Scientist: The target is the bacterial flagellar assembly factor FliW: MKFVNQLIGEIEVSNEKVIDFPHGIIGFENHKKFAIVNNTNYKPFCWLISLDQNDFAIPVVNPFLLIREYHKQFPRELMEELKENESNYEVLCVVNPKGSNGSVTLNLKGPILIDYIKQEGRQIILTAEILSVSYPLN

The starting minibinder is: DDSFFDFLKVFKGMPKEFVKVMVKYMFEEIEEKYEKYKGDKELKKEYKKVKELYKKFMNTNDKKEKELLVKLLKLMYKLLKKLEEKDKQ

Here is the predicted structure of the unmutated complex.
């Protein structure tokens, strides 16, 4: 189906690319349905595009490509499941592109887990105190 | 993989510093993958083109910035895809 987003224009969204967030994303709770636009041309970044409102899209990134040893901050059982089923899951972190003083930051404390089999996403909150909600990328 | 929607519109609507961050990490991934193939003369030519344009884009503040960005993204995409194909061998 075709969807028009004010930020990125017209996109074609197939049903298998629609991801439900039953519990939302902290800070963006009004958005429960997203299309994942994973353009491998521009790794490591992709976009969660809201299907609930046409004026919202979030840049996200695979944090394992940017932050060495980030996997160690996850519960061991979860990381084992993710590794055993790599094609079924994706871990993404929200980027804040408009931080103060031109900063660009990454939320390492609240990663998003995408389950492509269930077509559901959920935010998980990691407990390590060294993790930042505003980790600088620049 | 054929959802090359107008990703360029998103770049044009994003803060310049974010665009520079994205370009930086894309180029760093290319550098990392290219390290294994320094002996490949054709890849070396492509890498040098990308690196030259990358430096120009990252150091420019003029009005041609958007044109440079488009050229750079296309070249980085092509090179990254070739590097990924070589990694599969």
């Amino acid at each position: 189906m075709k969807f028009v987003n004010q930020l990125i224009g017209e996109i074609e969204v197939s049903n298998e690319k629609v991801i439900d967030f039953p519990h939302g994303i902290i800070g963006f709770e009004n958005h429960k349905k997203f299309a994942i636009v994973n353009n491998t041309n521009y790794k490591p970044f992709c976009w969660l595009i809201s299907l609930d409102q046409n004026d919202f899209a979030i840049p996200v990134v695979n944090p394992f490509l940017l932050i060495r040893e980030y996997h160690k901050q996850f519960p061991r059982e979860l990381m084992e499941e993710l590794k055993e089923n790599e094609s079924n899951y994706e871990v993404l972190c929200v980027v804040n592109p408009k931080g103060s003083n031109g900063s660009v930051t990454l939320n390492l404390k609240g990663p998003i887990l995408i389950d492509y089999i269930k077509q559901e996403g959920r935010q998980i909150i990691l407990t390590a105190e060294i993790l930042s909600v505003s980790y600088p990328l620049n | 993989d054929d959802s090359f929607f107008d990703f360029l519109k998103v770049f044009k609507g994003m803060p310049k510093e974010f665009v520079k961050v994205m370009v930086k990490y894309m180029f760093e991934e290319i550098e990392e993958k290219y390290e294994k193939y320094k002996g490949d003369k054709e890849l070396k030519k492509e890498y040098k083109k990308v690196k030259e344009l990358y430096k120009k884009f990252m150091n420019t503040n003029d009005k041609k910035e958007k044109e440079l960005l488009v050229k750079l993204l296309k070249l980085m995409y092509k090179l990254l895809k070739k590097l990924e194909e070589k990694d599969k061998q």

Colleague: All structures and effects on binding here are computed, not measured.

Scientist: The first step is F7I, in binder helix 1. The starting design has no reliable pose, so F7's contacts are unknown. Should we expect an improvement?

Colleague: No, expect no meaningful change. The pose stays uncertain, and the starting design remains the parent, our best so far.

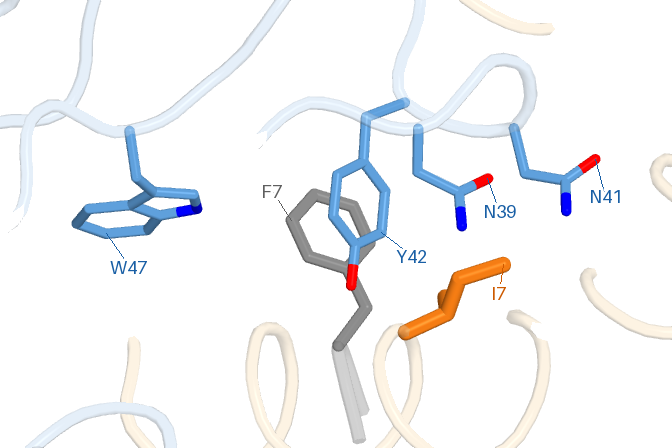
F7I near target N39, N41, Y42 and W47, with the old side chain gray, the new one orange and target residues blue. Throughout, dashed lines are the polar contacts of just the one model drawn; the discussion ignores those that don't recur across predictions.

Scientist: What would you expect K24A in helix 2 and L73I in helix 4 to do to binding? Neither position has known contacts.

Colleague: They are predicted to weaken it. There is still no dependable pose to explain why, and we drop both.

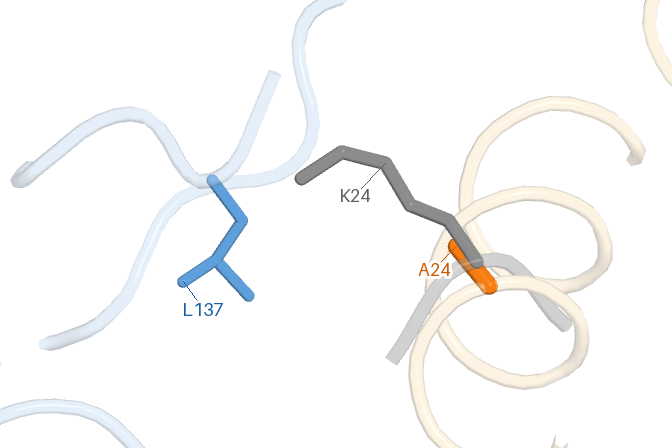
K24A near target L137.

Scientist: Is M14Q, in a binder loop with unknown contacts, worth synthesizing for tighter predicted binding?

Colleague: Yes, the predicted gain is large, and this becomes the parent. A pose emerges, with Q14 just grazing target W47. That contact explains little; perhaps a polar side chain suits this loop better.

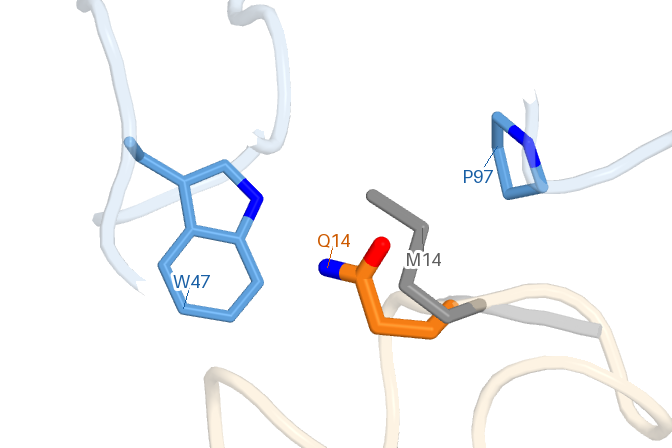
M14Q near target W47 and P97.

Scientist: Binder E17, in helix 2, rests on target G102, while L80, in helix 4, brushes target T40 and N41. Is E17G with L80A likely to be harmful?

Colleague: Yes, it is predicted to be harmful, so the parent stays. Both new residues only skim the target. Binder M26 gains target Y42, but binder V21 leaves target F45, and target K43 loses its salt bridge with binder E29 and has the like-charged binder K33 nearby. Glycine may also loosen the helix, though either mutation could be responsible.

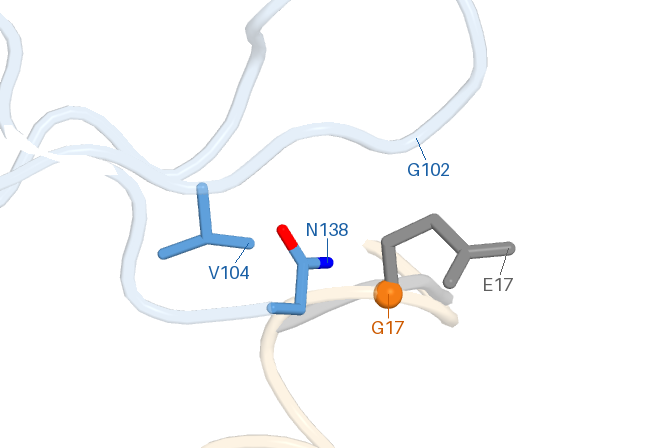
E17G near target G102, V104 and N138.

Scientist: In helix 2, V21 contacts target F45, V104 and N138, and Y25 contacts target P44, F45 and L66. Should we expect V21L with Y25F to help?

Colleague: Yes, improvement is expected, and both carry forward. L21 reaches target L137 instead of N138, F25 keeps the same partners, and binder F18 replaces M22 against target W47. A longer aliphatic chain and a ring without a hydroxyl plausibly suit this greasy patch, but their contributions can't be separated.

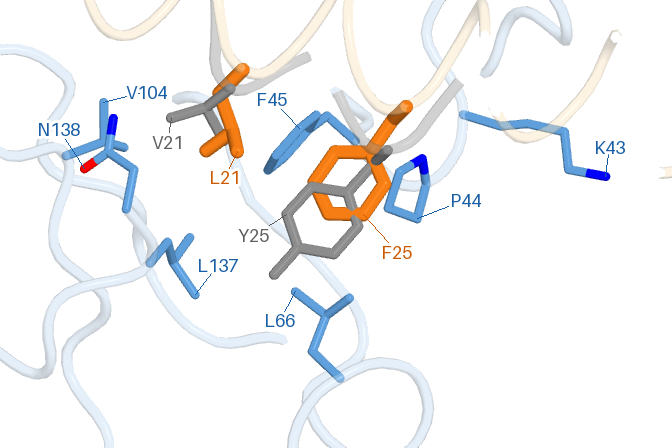
Y25F and V21L with target P44, F45, L66, V104 and L137.

Scientist: In helix 1, F7 lies against target N41, and V10 against target I8, Y42 and W47. What would you expect F7M with V10Y to do to binding?

Colleague: Next to nothing is predicted, so we keep the parent. M7 adds target Y42 and Y10 adds target L7, but binder Q14 loses target W47 and binder F18 loses target V95. The gains and losses may cancel.

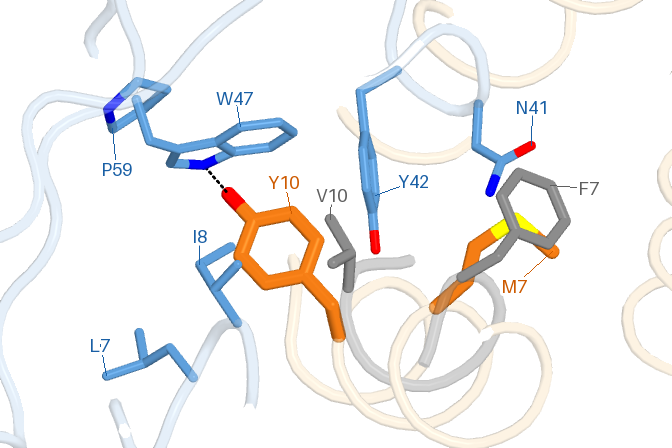
V10Y and F7M with target L7, I8, N41, Y42 and W47.

Scientist: Binder F18, in helix 2, nestles among target F45, W47, P59, V95, P97 and V104. Is F18M worth making?

Colleague: No, it is predicted to bind far worse, and we keep F18. Methionine retains those partners except W47. A flexible chain may fill this hydrophobic pocket less fully than a ring, at least in this parent.

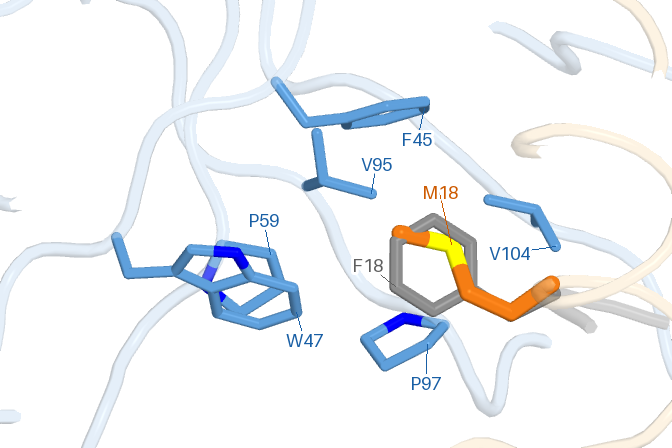
F18M with target F45, W47, P59, V95, P97 and V104.

Scientist: The binder's loop residue P15 sits on target P97 and K98, and F25 on target P44, F45 and L66. Is P15Y with F25Q likely to hurt?

Colleague: Yes, the predicted loss is large, and both are discarded. No reliable pose remains. Losing proline could relax the loop, and glutamine puts a polar group on a nonpolar patch; either might suffice.

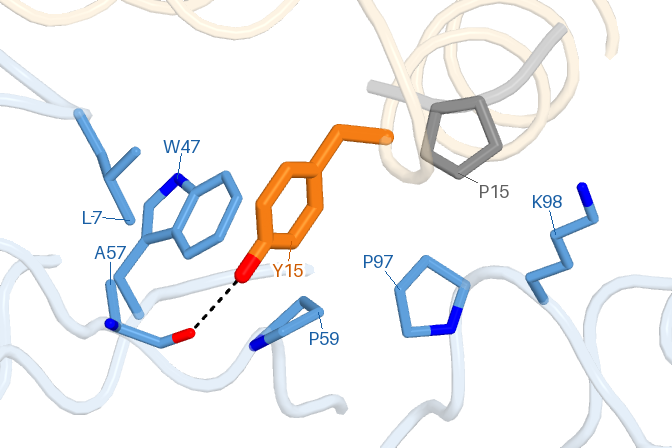
P15Y near target W47, P59, P97 and K98.

Scientist: F7 touches target N41 in the current parent. If we introduced F7I here, should we expect an improvement?

Colleague: Yes, expect a large one, making this the parent. I7 contacts target N39, N41 and Y42, and binder M22 also settles against Y42. The branched side chain seems to fit this target loop better. It may have made no difference earlier because the binder had no settled pose.

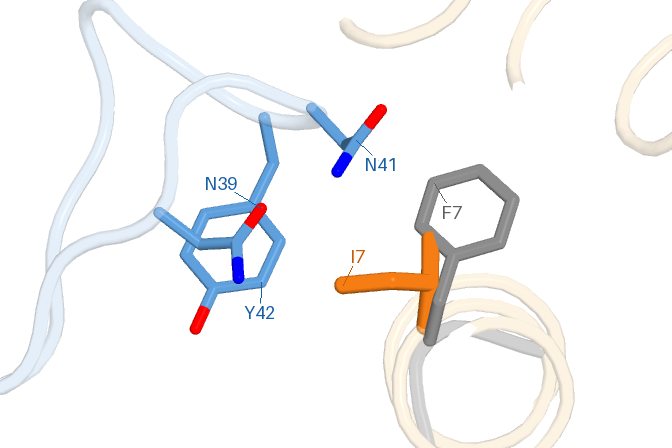
F7I with target N39, N41 and Y42.

Scientist: Binder L21 meets target F45, V104 and L137, and F25 covers target P44, F45 and L66. What would you expect from L21A with F25L?

Colleague: Predicted binding is much weaker, so neither is kept. A21 retains only target V104, and L25 only L66. The pose shifts, and helix 1 loses contacts with target N39, N41 and Y42. Together, the smaller side chains apparently leave too little bulk around target F45.

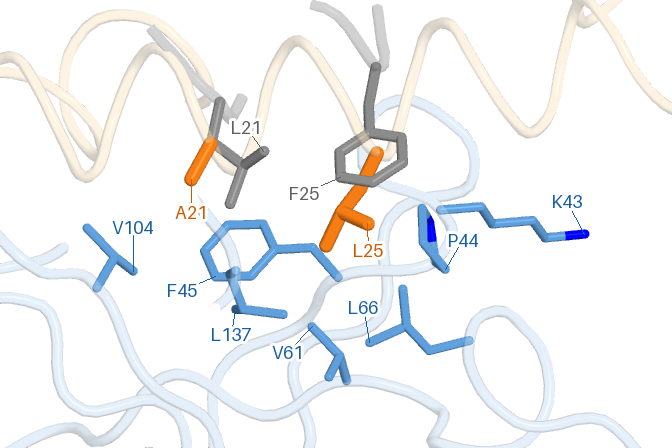
F25L and L21A with target P44, F45, L66, V104 and L137.

Scientist: Binder E17 now only grazes target G102, V104 and N138. Is E17S worth synthesizing?

Colleague: No, it is predicted to bind worse, and E17 stays. Serine hydrogen-bonds to the backbone of target G102, but binder M22 loses target Y42. The new bond may not repay that loss, and serine also favors helices less than glutamate does.

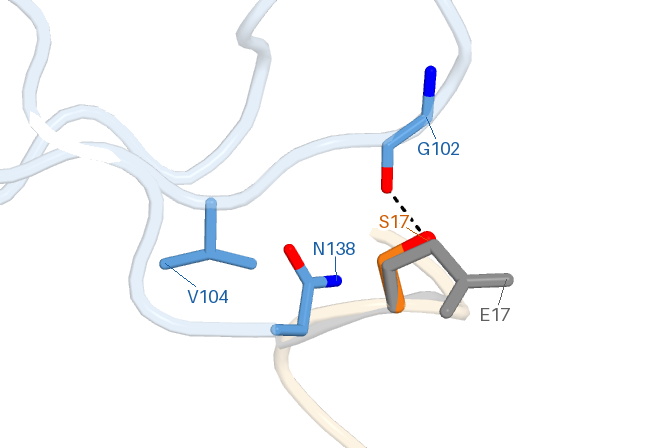
E17S with target G102, V104 and N138.

Scientist: F11, in helix 1, leans on target N41 and Y42, and E29, in helix 2, forms a salt bridge with target K43. Is F11Y with E29N likely to be harmful?

Colleague: No, a benefit is predicted, and both enter the parent. Y11 keeps target Y42 and hydrogen-bonds to the backbone of N41, while N29 merely brushes target T40 and K43. The added hydroxyl may outweigh the lost salt bridge, but neither mutation is assessed alone.

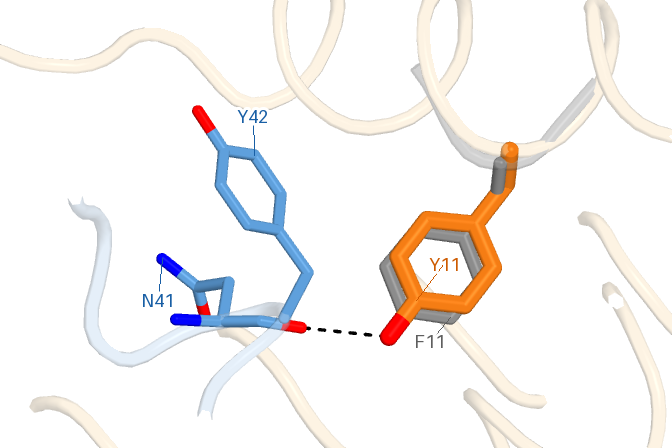
F11Y with target N41 and Y42.

Scientist: Binder E17 lightly touches target G102, V104 and N138, and Y77, in helix 4, rests on target N41. Should E17D with Y77L improve things?

Colleague: No, expect a steep decline; the parent stands. D17 still only grazes the target, and L77 keeps N41. Binder M22 loses target W47, which Q14 picks up, and binder L80 loses target T40. Aspartate's poor helix propensity or the missing ring could matter, but the contacts don't settle it.

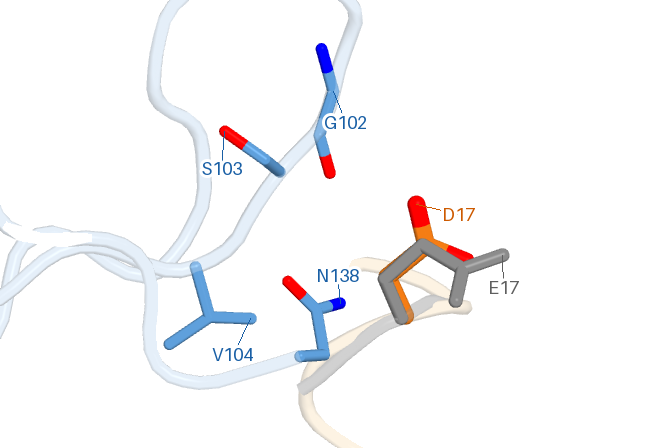
E17D with target G102, S103, V104 and N138.

Scientist: Binder F18 still contacts target F45, W47, P59, V95, P97 and V104. What would F18M do in this parent?

Colleague: Little change is expected, so it isn't adopted. M18 loses target W47 and P59, while binder E17 gains a backbone hydrogen bond to target N138. The mutations acquired since, F7I, F11Y and E29N, may make the binder less dependent on this ring.

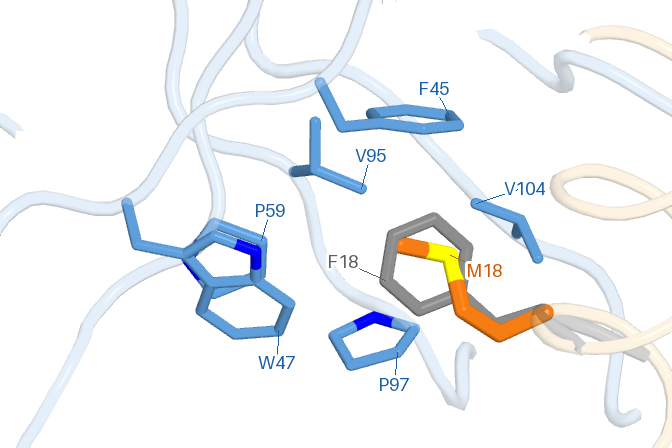
F18M with target F45, W47, P59, V95, P97 and V104.

Scientist: K9, in helix 1, hydrogen-bonds to the backbone of target Q6, and E17 skims target G102, V104 and N138. Is K9N with E17R worth making?

Colleague: Probably not; predicted binding looks unchanged, and the parent stays. N9 has no steady contact, while R17 lies against target G102 and makes a backbone hydrogen bond to N138. These changes may offset each other. Length could matter more than charge at position 17, since every shorter replacement comes with a predicted decline.

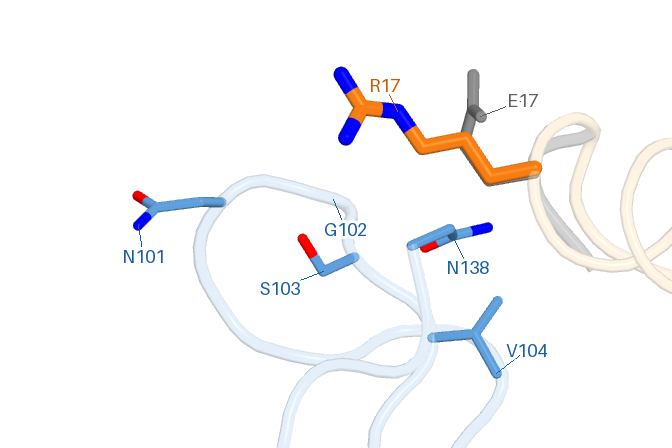
E17R with target G102, V104 and N138.

Scientist: Binder F18 fills the pocket lined by target F45, W47, P59, V95, P97 and V104, and F25 lies on target P44, F45 and L66. Is F18Y with F25W likely to hurt?

Colleague: Yes, it is predicted to be very harmful, so we drop both. The pose becomes uncertain. A buried hydroxyl at 18 or an oversized ring at 25 could be the cause.

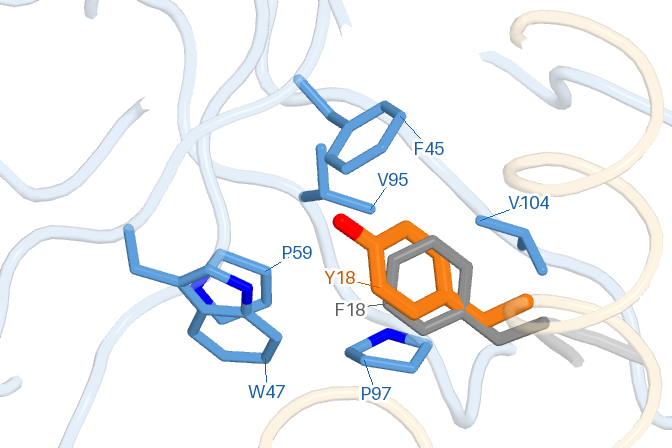
F18Y near target F45, W47, P59, V95, P97 and V104.

Scientist: Which design is best overall?

Colleague: The one carrying F7I, F11Y, M14Q, V21L, Y25F and E29N, predicted to bind far better than the start, with a well-defined interface: DDSFFDILKVYKGQPKEFVKLMVKFMFENIEEKYEKYKGDKELKKEYKKVKELYKKFMNTNDKKEKELLVKLLKLMYKLLKKLEEKDKQ

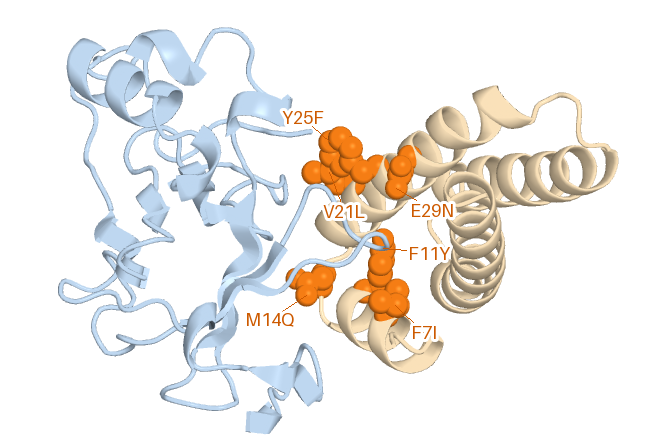
The final complex, with the target pale blue, the binder pale orange and side chains that differ from the start as orange spheres.

Scientist: What does FliW want from a binder?

Colleague: The predictions favor a hydrophobic helix 2 face around target F45: phenylalanine at binder positions 18 and 25, leucine at 21 and methionine at 22. Along the target's loop from N39 to Y42, they favor isoleucine at binder position 7 and tyrosine at 11, supported by V10, Y77 and L80. In the binder's loop, they favor glutamine over methionine at 14, with P15 against target P97.

They disfavor short residues at 17, shrinking 21 and 25 together, and enlarging 18 and 25 together. The salt bridge to target K43 looks dispensable. Many of these preferences rest on paired mutations, and F7I and F18M show that a mutation's predicted effect can depend on its parent.